# Designing a minibinder for a bacterial DUF2281 protein

The target is a bacterial protein containing a DUF2281 domain. Its site is mostly helical, with a hydrophobic patch bordered by charged side chains.

Target: MTPIETEILTSLNELDAMVRSIATADPKPDLLLMFSRLDQLTAQLPPTSDASLMHYMHKKSYEKARLWLQGREAENQRGSCRH

Starting 94-residue minibinder: QEEEEEEEEEEEEEDIRIIKAIIILIIFIFEKIEDEIFDEDDGDGIKERFTQRLQNILDWAKDQGISPKVVKIIEKKIKAVINNPKGFLIFLAQ

Here is the predicted structure of the unmutated complex.
């Protein structure tokens, strides 16, 4: 995993923790700052980055990006396959 | 005066930032429970858990100081999503 991909995964894990604690946190998490940070990291992705990661980060599908970076991309495919 | 117009523009920009964050958070929550929504026909249990998670996001947004006008818009959209979660999830997958 590249350094930028490592920073993205770290930030996405922090986002996950912020969301899981959102009901009880005091003060409430600064999610606007987190999304701004994720925008900055997305802009640092080299154009040679994996197409799926680029797609997820640019669409702001952050849970799918997190799963991809954890090697769990198969879980991202499940929802698109069934009637 | 121009001050009044500038204040309205600032309020709209802040509301837009909060609305965008809420959309991202709704998508994030959907992507976490996607399998539960597709694999279950029983909507009542999923509806209740999803409603609580969406209410937590709304509480966060209120803490950020969103206008009452935006609160009403978000509540209406949240209700629509709760009433058709499979349709919303299919829309997101496209």
């Amino acid at each position: 995993m590249t350094p930028i991909e490592t920073e993205i995964l770290t930030s996405l894990n922090e986002l996950d923790a912020m969301v899981r604690s959102i009901a009880t946190a005091d003060p409430k998490p600064d999610l606007l700052l987190m999304f701004s940070r994720l925008d900055q990291l997305t802009a640092q992705l080299p154009p040679t980055s994996d197409a799926s990661l680029m797609h997820y980060m640019h669409k702001k599908s952050y849970e799918k990006a997190r799963l991809w970076l954890q090697g769990r991309e198969a879980e991202n495919q499940r929802g698109s396959c069934r009637h | 005066q121009e001050e009044e117009e500038e204040e309205e523009e600032e309020e709209e920009e802040e509301d837009i930032r909060i609305i965008k964050a809420i959309i991202i958070l709704i998508i994030f929550i959907f992507e976490k429970i996607e399998d539960e929504i597709f694999d279950e026909d029983d909507g009542d249990g999923i509806k209740e858990r999803f409603t609580q998670r969406l209410q937590n996001i709304l509480d966060w947004a209120k803490d950020q100081g969103i206008s009452p006008k935006v609160v009403k818009i978000i509540e209406k959209k949240i209700k629509a999503v709760i009433n058709n979660p499979k349709g919303f999830l299919i829309f997101l997958a496209q």

The binder lays its first helix across the site, while W60 on its second helix contacts target I22, L31 and L32. All structures and binding outcomes here come from computation, with no experiment behind them. Each variant is built from the template, the best design so far. Substituted positions are always the binder's and lie in its first helix unless noted.

## K32E/E34R/F38Y/L92M

K32 forms salt bridges with target D16 and E63, while E34 and, faintly, F38 touch target G79. L92, in helix 4, has no steady contact. The predicted outcome is no real change in binding, so the template stays. Y38 settles against G79, perhaps offsetting the like charges that E32 meets at target D16 and E63, and R34 at target K64.

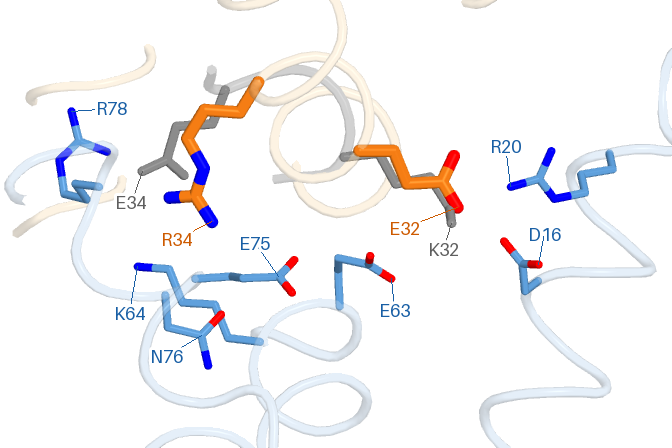
K32E/E34R near target D16, E63 and K64, with old side chains gray, new ones orange and target residues blue. Here and below, any dashes link polar atoms that lie close in one sampled model; the text goes by what most predictions agree on, which may be fewer bonds.

## I18V/I23R

I18 grazes target L32, and I23 has no lasting contact. As far as predicted binding goes, the pair is beneficial and enters the template. V18 now rests against L32, while R23 stays clear of the target. The smaller side chain may fit better, though neither substitution is tested alone.

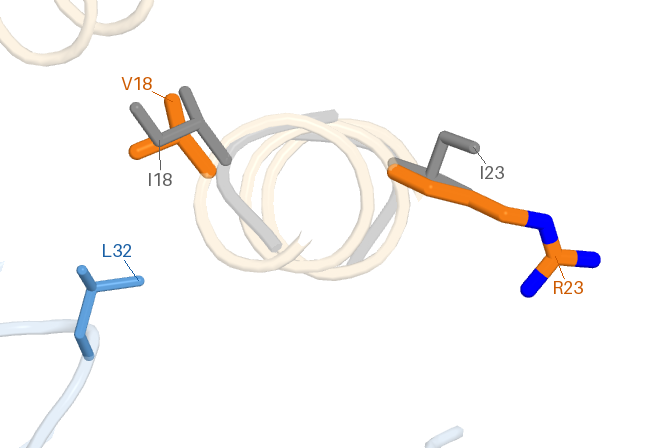
I18V/I23R with target L32.

## K32F/D35L

K32 pairs with target D16 and E63, and D35 with target R78. This variant is dropped, being predicted to bind worse. Both replacements only skim the surface, probably giving up salt bridges for too little packing.

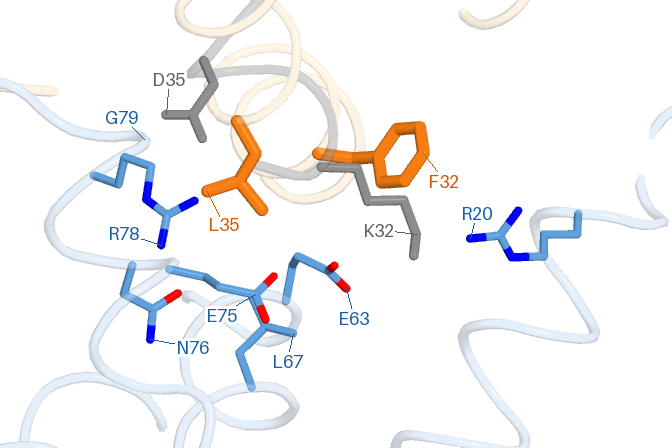
K32F/D35L near target R20, E63 and R78.

## L25N/D39T

L25 lies against target L31 and F35, and D39 brushes target R82. Compared with the template, this is predicted to be a much weaker binder. No reliable bound arrangement emerges. A polar amide likely suits the hydrophobic patch poorly.

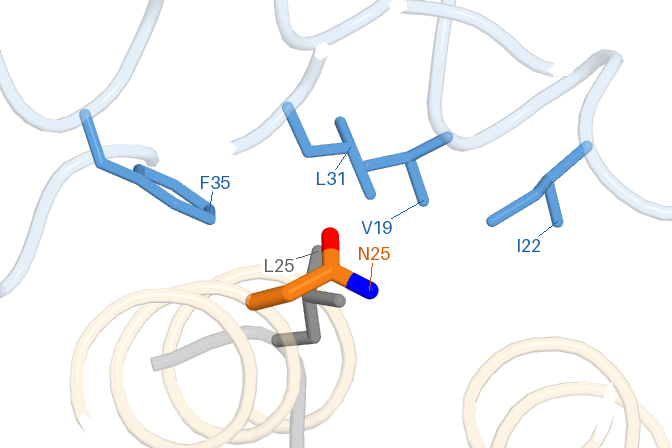
L25N beside target V19, L31 and F35.

## E14F/L25R/F28I/E34N

L25 and F28 cover the patch, with F28 spanning target L15, D16, V19, Y62 and E63. E34 grazes target K64 and G79, and E14 has no steady partner. The computed outcome is a large loss of binding, with no dependable pose. Burying arginine at 25 is a plausible cause, although the smaller residue at 28 may contribute.

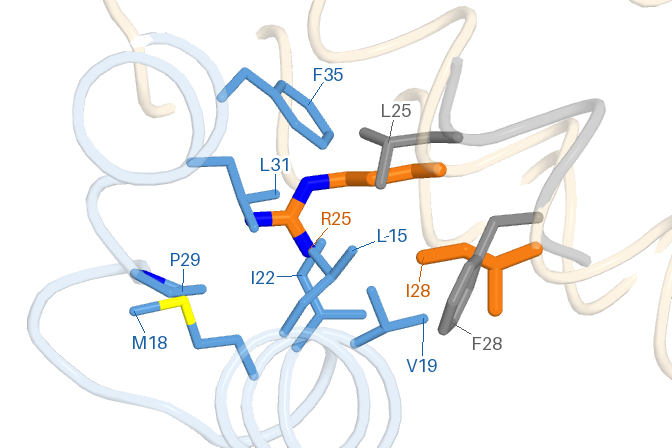
L25R/F28I overlaid on the template's pose, near target L15, V19, L31 and F35.

## R17Y/A21M/I24F/E31R

R17 brushes target L32, A21 meets target F35, and I24 fits against target F35, K60 and Y62. E31 hydrogen-bonds to target S61 and the backbone of E63 and K64. For predicted binding, the set is strongly detrimental, and the binder's placement is uncertain. Larger residues may crowd F35, and arginine cannot accept the hydrogen bonds that glutamate can.

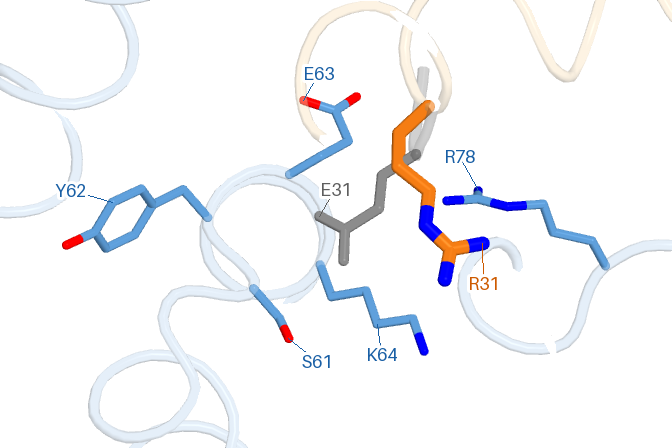
E31R beside target S61, E63 and K64.

## E14D/L25E

E14 makes no regular contact, whereas L25 sits against target L31 and F35. The variant is discarded, with far worse predicted binding and no convincing pose. Since E14D is conservative, the likelier cause is a carboxylate forced against hydrophobic side chains.

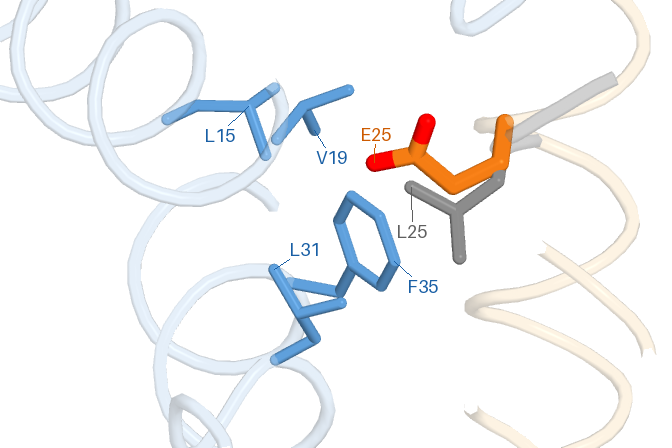
L25E overlaid on the template's pose, near target V19, L31 and F35.

## R17H/E31N/K32Y/D39E

E31 and K32 supply hydrogen bonds and salt bridges around target E63, while R17 and D39 lightly touch target L32 and R82, respectively. Against the template, this is modelled as a far weaker binder. Its position is unresolved. Asparagine may be too short for the bonds at 31, but the substitutions cannot be separated.

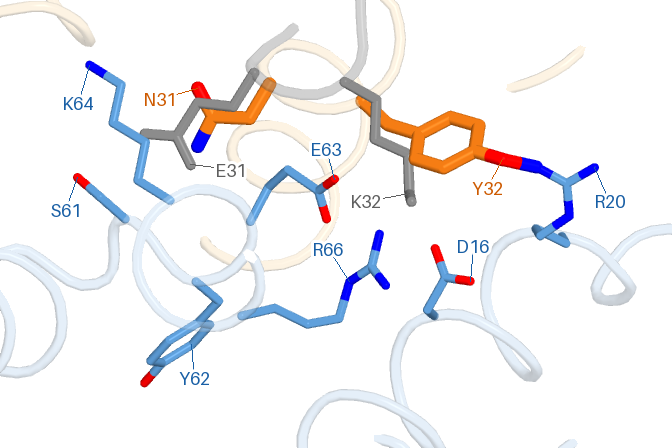
E31N/K32Y near target D16, S61, E63 and K64.

## A21Y/E31L

A21 faces target F35, and E31 bonds to target S61 and the nearby backbone. The predicted result is a steep loss of binding, without a trustworthy pose. Tyrosine may overfill the space at F35, and leucine's side chain cannot hydrogen-bond.

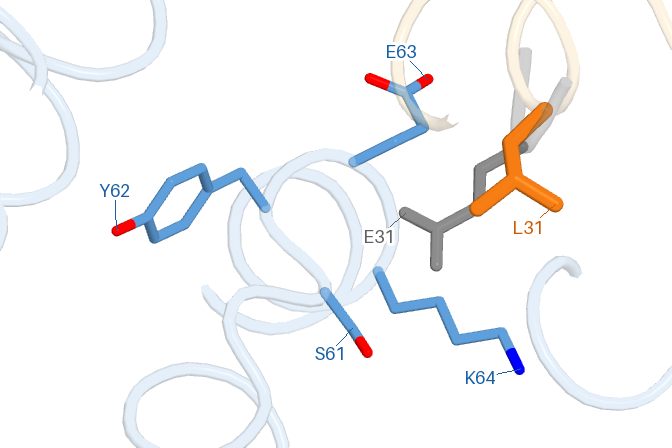
E31L beside target S61, E63 and K64.

## V18M/F28W/D35Y/L92R

V18 touches target L32, F28 spans the surface from target L15 to E63, D35 pairs with target R78, and L92 in helix 4 grazes target K59. In terms of predicted binding, the combination is detrimental. W28 retains only target D16 and V19, suggesting a poor fit. Y35 keeps R78 contact without the salt bridge, R92 approaches like-charged target K64, and E31 loses its bond to the K64 backbone.

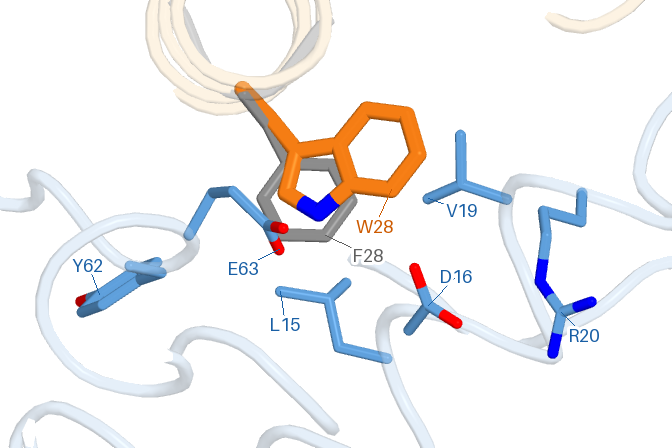
F28W among target L15, D16, V19 and Y62.

## E14K/F28M/K32Y/D44K

F28 reaches from target L15 and V19 to Y62 and E63, and K32 pairs with target D16 and E63. E14 and the loop residue D44 have no stable contacts. This variant is predicted to bind better and becomes the template.

K14 reaches target L32, and M28 confines itself to L15 and V19. Y32 hydrogen-bonds to D16 and lies against target V19, R20 and E63. These contacts apparently outweigh E31's lost bonds to target S61 and the K64 backbone. K32Y also appeared in a much weaker variant, so its value may depend on its neighbors.

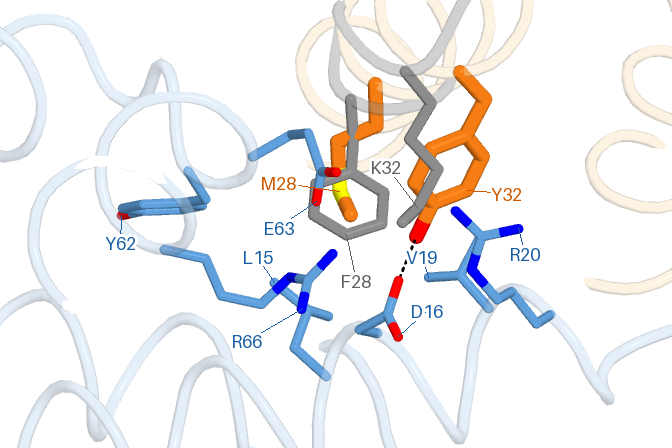
F28M/K32Y near target L15, D16, V19 and R20.

## I24Y/E34L

I24 nestles among target F35, K60 and Y62, and E34 touches target G79. Relative to the new template, this is expected to be a much weaker binder. No credible pose is found. As with I24F, an aromatic ring may be too bulky here.

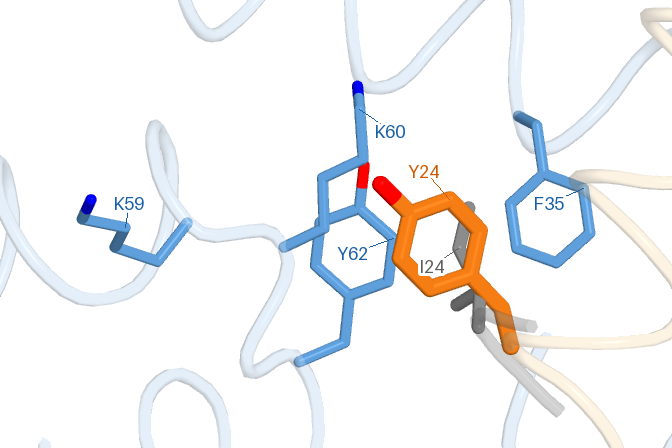
I24Y among target F35, K60 and Y62.

## R17E/E31F

In this template, R17 hydrogen-bonds to target S36 and the backbone of target L32, while E31 rests against target E63 and K64. The outcome is a predicted loss of binding. Both replacements keep their packing partners, but E17 makes neither hydrogen bond, which may explain the decline. E34 also leaves target G79.

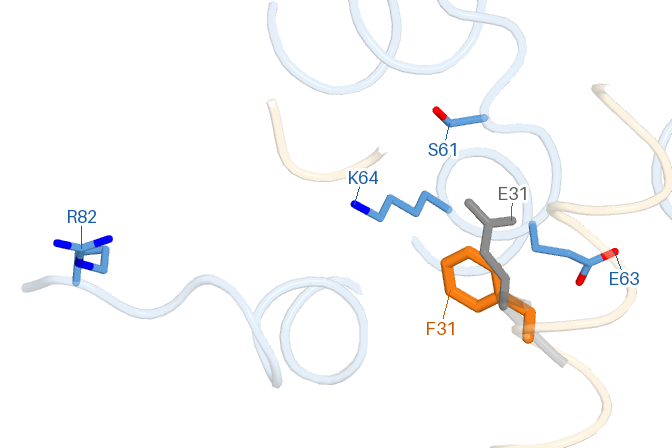
E31F beside target E63 and K64.

## D39K/D42S

D39 now forms a salt bridge with target R78, and D42, in a loop, has no steady contact. As far as computed binding goes, the pair is beneficial and is carried forward. The contacts do not explain why: the salt bridge disappears, K39 sits near like-charged target R72, and S42 gains no partner.

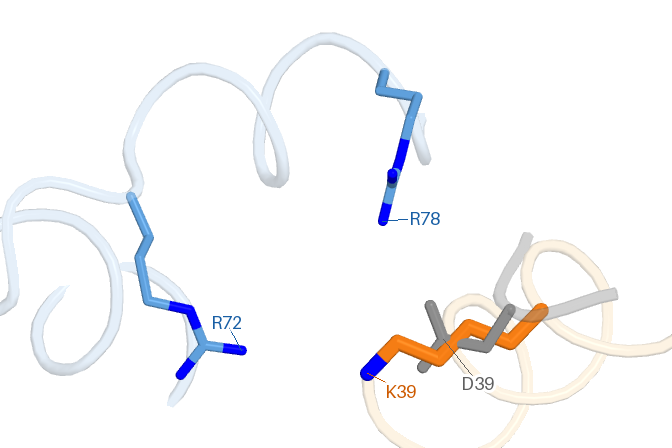
D39K near target R72 and R78.

## M28F/E34A

M28 touches target L15 and V19, and E34 meets target G79. The variant is dropped, with much worse predicted binding. F28 recovers its broad footprint, but Y32 trades its bond to target D16 for one to target R20, and both Y32 and L25 lose V19. A34 has no steady contact. The ring at 28 may displace its neighbors.

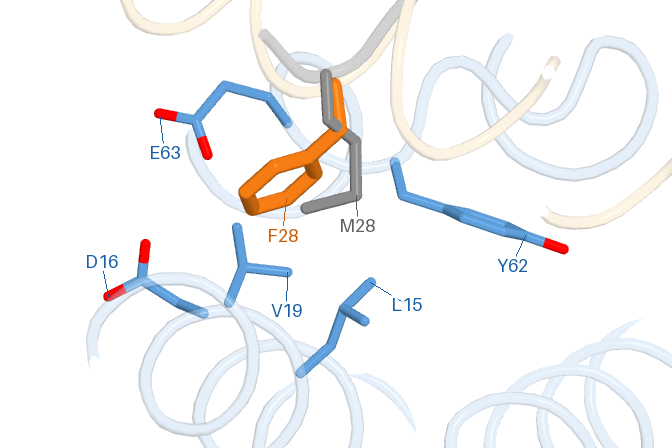
M28F among target L15, D16, V19 and Y62.

## I27R/M28F

I27 has no persistent contact, and M28 lies against target L15 and V19. Next to the template, this is the weaker binder in the prediction. R27 and E31 gain target S61, yet Y32 again loses its bond to target D16, and V19 again loses Y32 and L25. The repetition suggests that phenylalanine at 28 conflicts with tyrosine at 32.

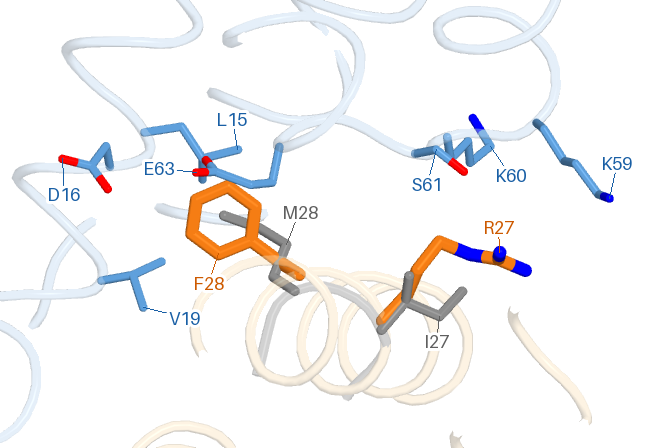
I27R/M28F near target L15, V19 and S61.

## A21K/E31K/F38Y/K86R

A21 contacts target F35, E31 target E63 and K64, and F38 target R78. K86, in helix 4, has no regular partner. The modelled outcome is a large loss of binding, with no reliable placement. Lysine may be too long and polar beside F35, and unwelcome near K64.

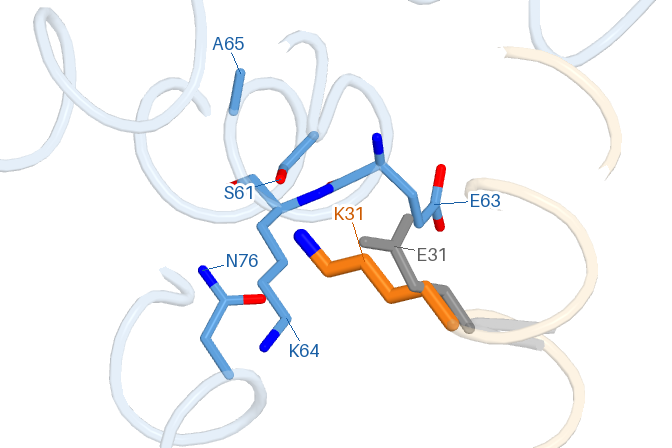
E31K overlaid on the template's pose, near target S61, E63 and K64.

## The final design

The best design carries I18V/I23R, E14K/F28M/K32Y/D44K and D39K/D42S. It is predicted to bind far better than the start, with a confidently modelled interface.

Final sequence: QEEEEEEEEEEEEKDIRVIKAIRILIIMIFEYIEDEIFKEDSGKGIKERFTQRLQNILDWAKDQGISPKVVKIIEKKIKAVINNPKGFLIFLAQ

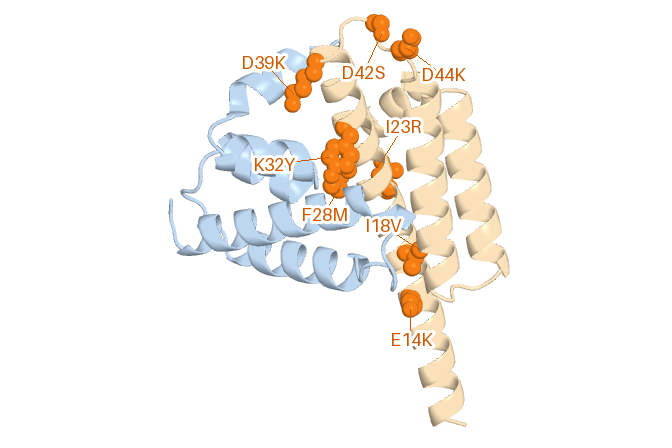
The final complex, with the target pale blue, the binder pale orange and side chains changed from the start as orange spheres.

## What this target wants

The predictions favor compact hydrophobic side chains at binder A21, I24 and L25, around target F35. Every variant that enlarges 21 or 24, or makes 25 polar, fares far worse, although each carries other substitutions. W60 covers the adjoining patch but is never varied.

Around target L15, D16 and V19, the models prefer flexible M28 beside Y32, which offers both a ring and a hydrogen bond. Restoring phenylalanine at 28 in that setting is best avoided. Near target L32, they favor K14, V18 and R17, the last donating hydrogen bonds to the target's backbone and S36.

Glutamate is the safest choice at 31, since every variant replacing it loses predicted binding. Charge pairing elsewhere on the rim is a weaker guide: the final design gives up salt bridges at 32 and 39 and tolerates several like-charge neighbors.